The starting design is a 91-residue helical minibinder that sits with its first two helices against the target, a PbsX family transcriptional regulator from Escherichia.

Target sequence: MNNISNEHFWLLIELSGIRSDKIIMSLREHLVDGFTKREVCERNDVSLSYFSISLKKISHIHNVCALLSEYYNNSF

Starting binder: SEEEVERFAKTLLRLGGSARRAVLIFMLFIIFELRAEARKRGVSSEEAEREVKEEAEKLIKELEEGKISKEEALNRLKDAYKRGLEIIKSQ

Modelled complex:
């Protein structure tokens, strides 16, 4: 999952329950602005392991939503 | 843009969930909007961002004290965005 739209990103964040400002900013810069994982972790003073856990959470939510979308496309 | 900020405030209000989280998410959304506007003009967004962060801190305290509603909090953050936008435009 890479280079998603701004609106898409904020909805994933809202669903995720992630609370850390640093993590949210790092995720935004990586997934929307296209900075590398290393760049965003350095810029926001976040450990790579903590960032990776948060990124996996967002990626999981994204995958579940992609599967769920089939049910909404056929709902009427 | 002002239209996107307005639309997102309405979305957060309709979604339900805690007022505290809505304030956090909306504050960050606004900060990135202010950064984008400042970048277009070649100026710093730091003063505008500070305006929004300080308002968000006040709103969190007022929400915890039961003094304001979620809708009131989001409206005041939108006003802080407009003040931040004026700071950027005045440079």
């Amino acid at each position: 999952m890479n280079n998603i739209s701004n609106e898409h990103f904020w909805l994933l964040i809202e669903l995720s329950g992630i609370r850390s400002d640093k993590i949210i900013m790092s995720l935004r810069e990586h997934l929307v602005d296209g900075f590398t994982k290393r760049e965003v972790c350095e810029r926001n003073d976040v450990s790579l392991s903590y960032f990776s856990i948060s990124l996996k959470k967002i990626s999981h939510i994204h995958n579940v939503c992609a599967l769920l979308s089939e049910y909404y496309n056929n709902s009427f | 843009s002002e239209e996107e900020v307005e639309r997102f405030a309405k979305t957060l209000l309709r979604l339900g969930g805690s007022a505290r989280r809505a304030v956090l998410i909306f504050m960050l959304f606004i900060i990135f909007e202010l950064r984008a506007e400042a970048r277009k003009r070649g100026v710093s967004s730091e003063e505008a961002e500070r305006e929004v962060k300080e308002e968000a801190e006040k709103l969190i305290k007022e929400l915890e004290e039961g003094k304001i509603s979620k809708e009131e909090a989001l409206n005041r953050l939108k006003d802080a965005y407009k003040r931040g936008l004026e700071i950027i435009k005045s440079q």

The binder's Phe8, Leu28, Phe29 and Phe32 gather around the target's Trp10. Binder Leu15 rests on target Glu14, and binder Arg21 hydrogen-bonds to the target backbone at Ile13 and Ile18. All structures and binding effects here are model predictions, so experiments might show something different.

## Trial 1

Changing arginine 7 to glutamate, isoleucine 25 to glutamate and leucine 28 to serine lowers predicted affinity. The variant cannot be placed reliably on the target. Leu28 had covered target Trp10 and Ile24, so lost hydrophobic contact is a plausible cause, though the added acids may also matter. The starting design remains the template, the best design so far and the basis for the next changes.

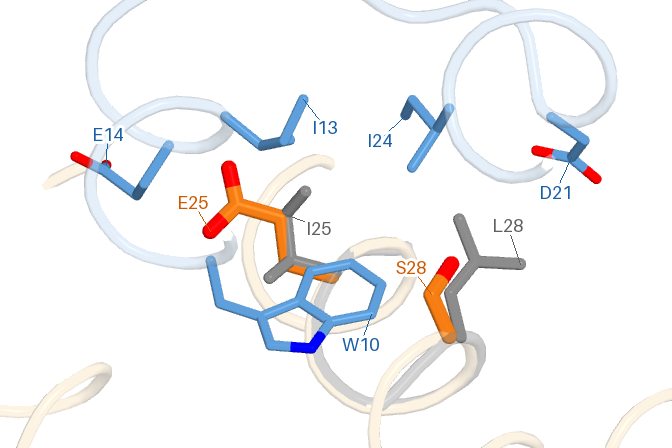
Leucine 28 to serine and isoleucine 25 to glutamate, overlaid on the earlier pose, with old side chains gray, new ones orange, and target residues including Trp10 and Ile24 blue. The close-ups each come from a single predicted structure, whose polar contacts are dashed; the discussion ignores those that don't recur across predictions.

## Trial 2

With methionine 27 to lysine, phenylalanine 32 to glycine and alanine 36 to leucine, predicted affinity rises. Lys27 forms a salt bridge with target Asp21, Leu36 reaches target Asp33, and binder Arg21 pairs with target Glu14. These gains apparently outweigh the packing Phe32 had provided against target Trp10, Met25 and Arg28. All three changes enter the template.

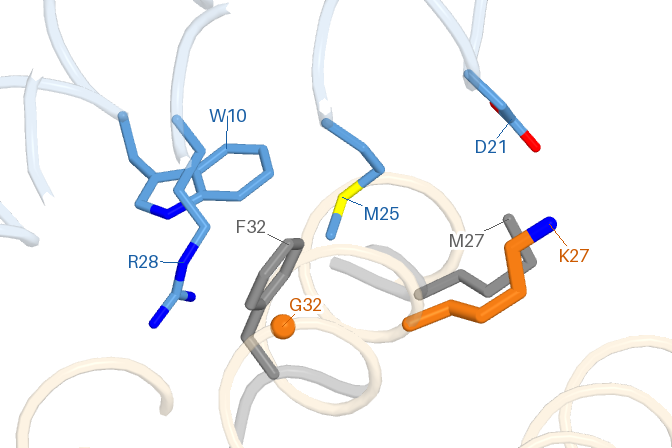
Phenylalanine 32 to glycine and methionine 27 to lysine, with target Trp10, Asp21, Met25 and Arg28.

## Trial 3

Glutamate 86 to lysine leaves predicted affinity about the same. This helix 4 position has no lasting target contact with either charge, and the change is not kept.

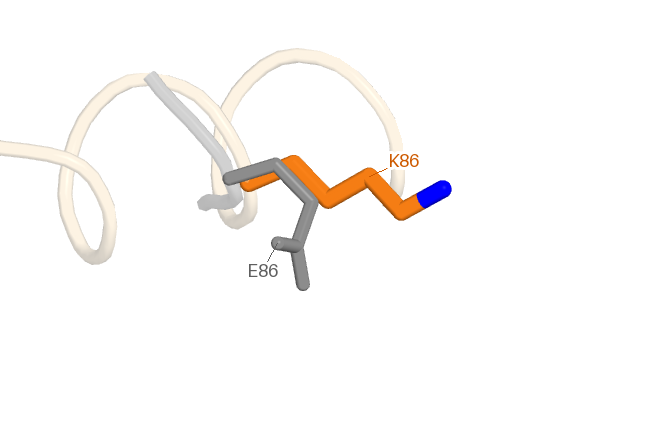
Glutamate 86 to lysine, with no target residue nearby.

## Trial 4

Alanine 9 to leucine, threonine 11 to leucine and leucine 24 to arginine together raise predicted affinity. Leu24 has no steady contact in the template, whereas Arg24 hydrogen-bonds to the backbone of target Arg19 and replaces binder Lys27 as the partner of target Asp21. Binder Leu11 still rests on target Glu7, without threonine's hydrogen bond, and Leu9 stays off the interface. Arg24 seems the likeliest contributor, but is not tested alone. All three are kept.

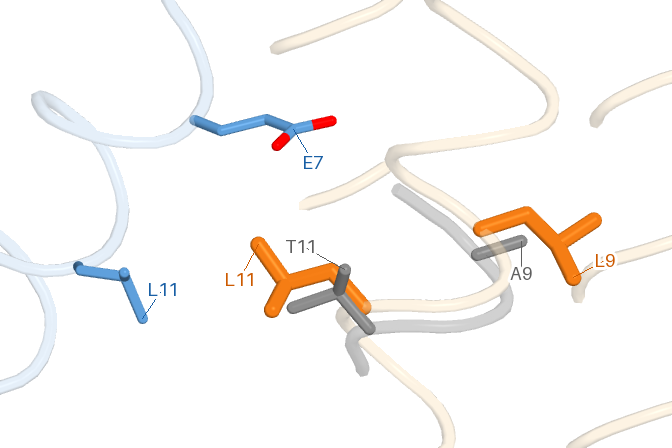
Threonine 11 to leucine and alanine 9 to leucine, with target Glu7 and Leu11.

## Trial 5

After phenylalanine 8 to alanine, isoleucine 25 to serine and glutamate 33 to methionine, predicted affinity falls. The two smaller side chains give up packing against target Trp10. Methionine loses glutamate's hydrogen bond to target Asn6 and salt bridge to target Arg28. Either kind of loss could be responsible, and the template stands.

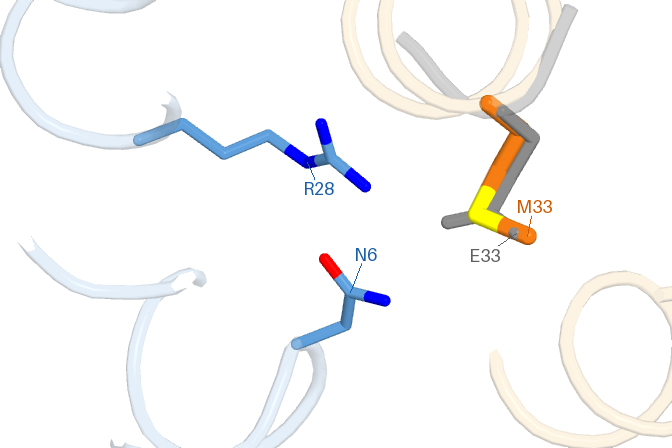
Glutamate 33 to methionine beside target Asn6 and Arg28.

## Trial 6

This trial changes arginine 24 to phenylalanine, glycine 32 to phenylalanine and glycine 84 to alanine, and predicted affinity drops. Both rings find target surface, while Ala84 lies outside the interface. However, Arg24's polar contacts disappear, as does binder Arg21's salt bridge to target Glu14. Extra packing seems a poor substitute for these pairings, and nothing is kept.

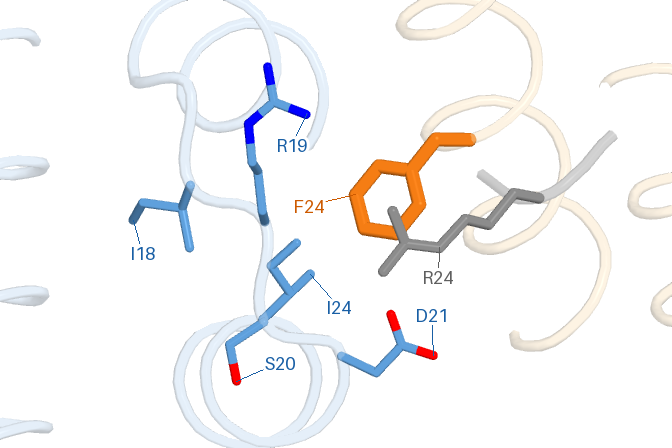
Arginine 24 to phenylalanine near target Arg19, Asp21 and Ile24.

## Trial 7

A single change, leucine 12 to isoleucine, raises predicted affinity and joins the template. Neither residue steadily touches the target, so direct contacts do not explain the gain. Helix 1 may settle differently: binder Phe8 gains contact with target Glu7, and binder Leu15 shifts from target Glu14 to target Leu11.

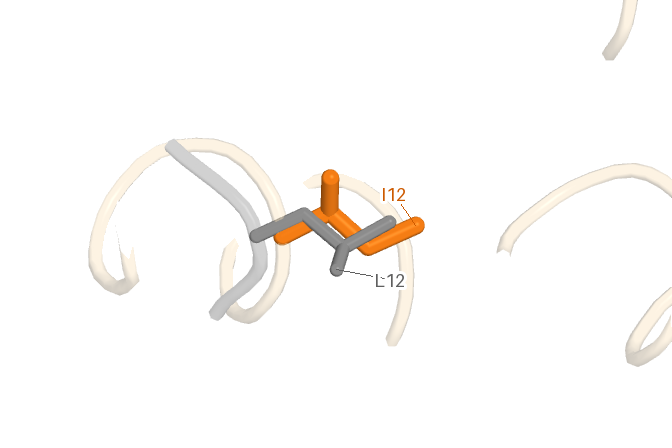
Leucine 12 to isoleucine, with no target residue close enough to show.

## Trial 8

Combining phenylalanine 8 to glutamine, glycine 32 to glutamate and glutamate 33 to isoleucine makes predicted affinity fall. Gln8 hydrogen-bonds to target Asn6 but loses the ring's contact with target Glu7 and Trp10. Glu32 brings negative charge near target Glu29 and Asp33, where repulsion is likely, and Ile33 loses the links to target Asn6 and Arg28. The template is unchanged.

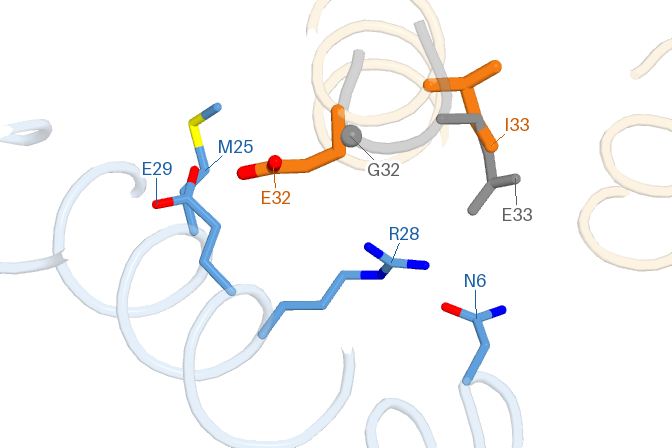
Glycine 32 to glutamate and glutamate 33 to isoleucine, with target Asn6, Met25, Arg28 and Glu29.

## Trial 9

With isoleucine 30 to leucine and arginine 35 to phenylalanine, predicted affinity goes up. Binder position 35 trades a salt bridge with target Glu29 for packing against the target's Phe35 and Arg43, whose flat groups suit an aromatic partner. Leu30 makes no steady contact, though an indirect contribution is possible. Both changes carry forward.

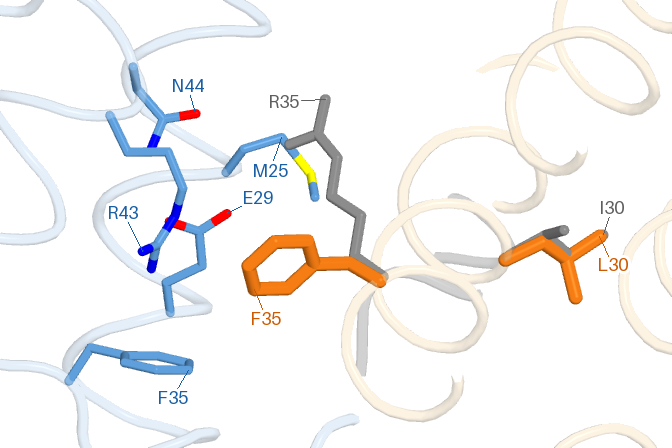
Arginine 35 to phenylalanine and isoleucine 30 to leucine, with target Glu29, Phe35 and Arg43.

## Trial 10

Arginine 24 to histidine and phenylalanine 29 to tyrosine bring a rise in predicted affinity. His24 hydrogen-bonds to target Asp21, which loses its salt bridges to binder positions 24 and 27. Tyr29 retains phenylalanine's contacts with target Asn6 and Arg28. The contacts offer no clear reason for the gain. Both changes enter the template.

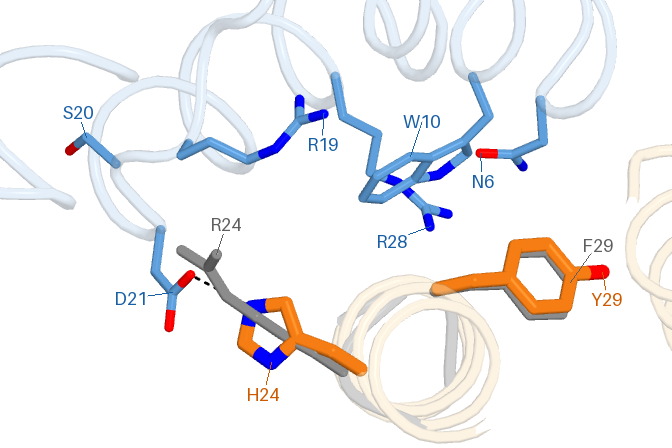
Phenylalanine 29 to tyrosine and arginine 24 to histidine, with target Asn6, Asp21 and Arg28.

## Trial 11

Leucine 28 to lysine with phenylalanine 35 to tryptophan sends predicted affinity sharply down, and no dependable binding pose emerges. Leu28 lies against target Trp10, Asp21 and Met25, a largely hydrophobic patch where burying a charge is probably costly. The larger ring at 35 may also fit poorly. Neither change is kept.

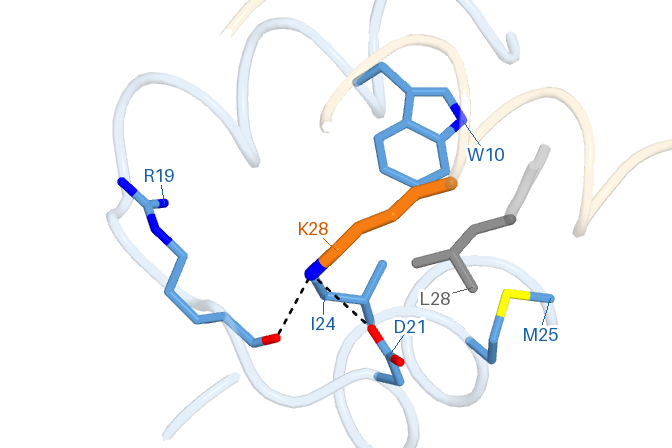
Leucine 28 to lysine among target Trp10, Asp21 and Met25.

## Trial 12

On changing leucine 36 to threonine and glutamate 62 to leucine, predicted affinity falls steeply. Thr36 hydrogen-bonds to target Asp33 but lacks leucine's packing against target Asp33 and Phe35, suggesting that nonpolar coverage matters more here. Position 62, in helix 3, has no steady target contact but could affect the fold. The template stays.

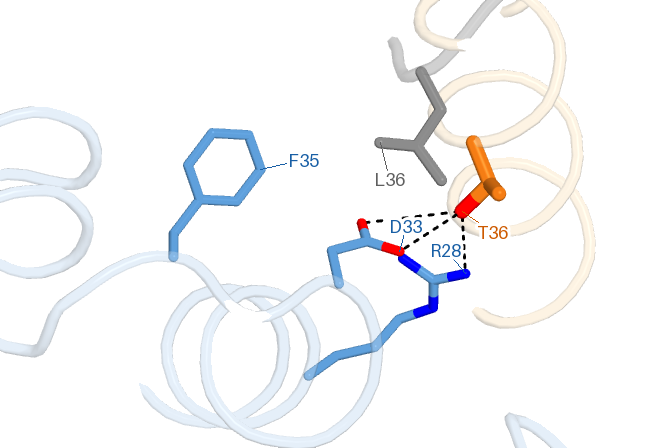
Leucine 36 to threonine beside target Arg28, Asp33 and Phe35.

## Trial 13

Isoleucine 25 to methionine and leucine 28 to aspartate cause a large fall in predicted affinity, leaving the pose uncertain. Both original residues touch target Trp10. Aspartate would put a charge beside that ring and near target Asp21, probably an unfavorable setting. The changes are discarded.

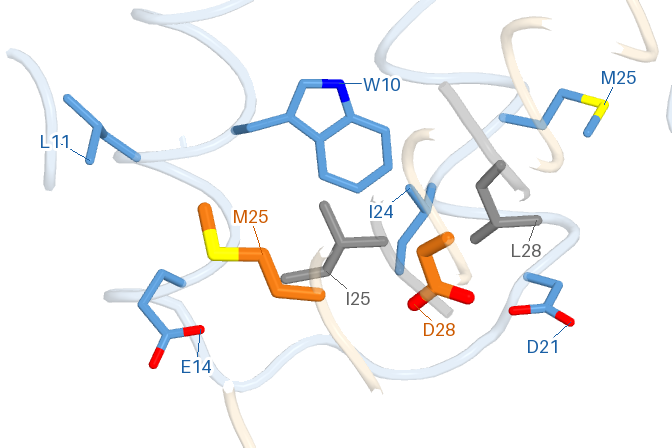
Leucine 28 to aspartate and isoleucine 25 to methionine, with target Trp10, Asp21 and Met25.

## Trial 14

With isoleucine 25 to methionine, leucine 36 to arginine and lysine 78 to arginine, predicted affinity falls far below the template's. Met25 of the binder still touches target Trp10, and position 78 stays off the interface. Arg36 pairs with target Asp33, but loses contact with target Phe35 and approaches the positive target Arg28, which may outweigh the salt bridge. None is retained.

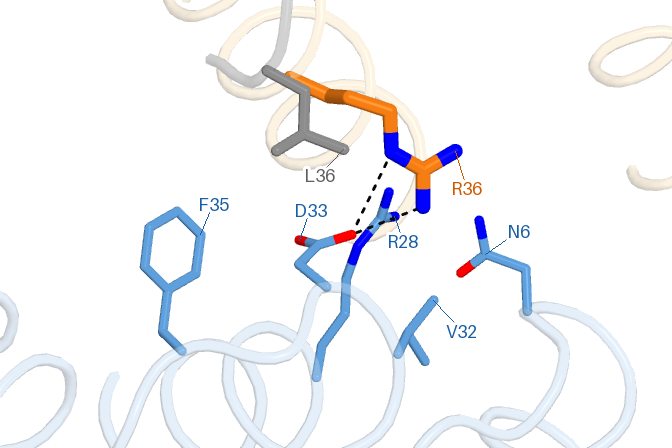
Leucine 36 to arginine near target Arg28, Asp33 and Phe35.

## Trial 15

Leucine 11 to lysine, glutamate 33 to glutamine and phenylalanine 35 to tyrosine greatly lower predicted affinity. Without a reliable pose, explanations are tentative. Glutamine cannot keep the salt bridge to target Arg28, lysine puts charge near target Leu11, and tyrosine adds a hydroxyl near target Phe35. The template holds.

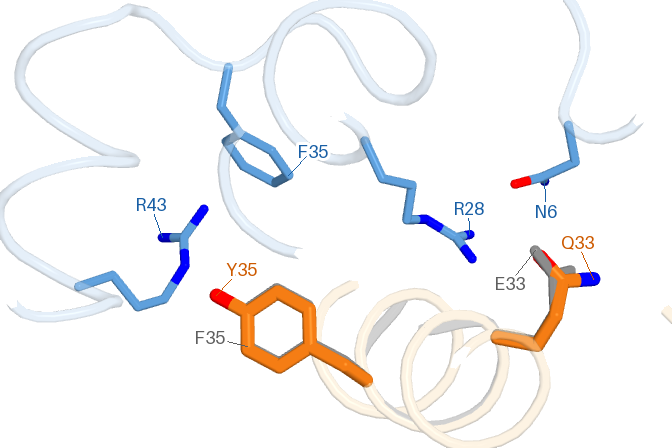
Phenylalanine 35 to tyrosine and glutamate 33 to glutamine, overlaid on the earlier pose, with target Asn6, Arg28, Phe35 and Arg43.

## Trial 16

After leucine 36 to phenylalanine and arginine 39 to tryptophan, predicted affinity falls sharply, and the binder has no convincing placement. Both original side chains touch target Phe35. Two bulky rings may crowd that site, even though the change at 39 removes a like charge near target Arg43. Neither is adopted.

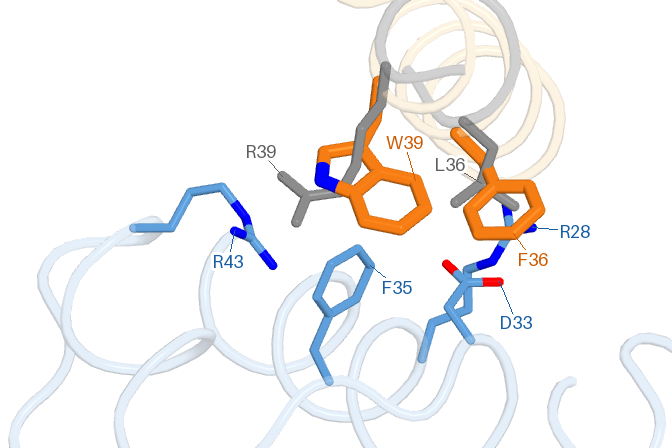
Leucine 36 to phenylalanine and arginine 39 to tryptophan, with target Asp33, Phe35 and Arg43.

## What the target wants

The best design is the template from trial 10, with predicted affinity far above the start and a confidently modelled interface.

Final binder: SEEEVERFLKLILRLGGSARRAVHIFKLYLIGELFLEARKRGVSSEEAEREVKEEAEKLIKELEEGKISKEEALNRLKDAYKRGLEIIKSQ

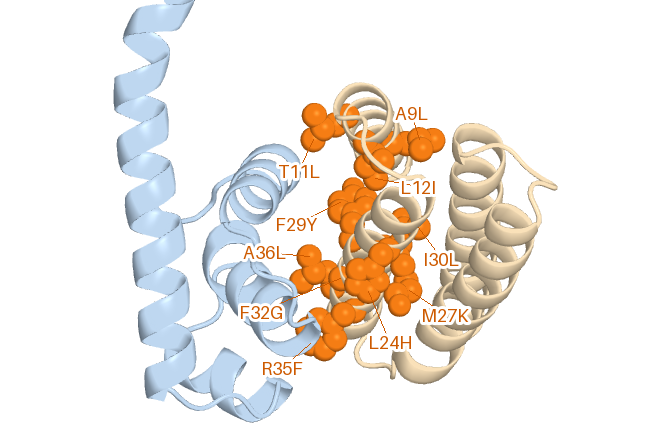
The final complex, with the target pale blue, the binder pale orange and side chains that differ from the start as orange spheres.

The predictions favor hydrophobic cover for target Trp10, supplied by binder Phe8, Ile25 and Leu28. Every variant with a polar or charged residue at 28 loses a reliable pose. They also favor a second patch, where binder Phe35 and Leu36 meet target Phe35, with a medium-sized nonpolar side chain preferred at 36.

Around these patches, the favored binder has matched polar partners: Glu33 for target Asn6 and Arg28, His24 for target Asp21, Arg21 for target Glu14, and Arg7 for target Glu7. It also keeps glycine at 32 and isoleucine at 12.

The predictions argue against shrinking binder positions 8 and 25, placing an acid at 32, neutralizing 33, enlarging the ring at 35, or making 36 polar or aromatic. Most changes come in groups, so these preferences are inferences, and only the gain from Ile12 is isolated.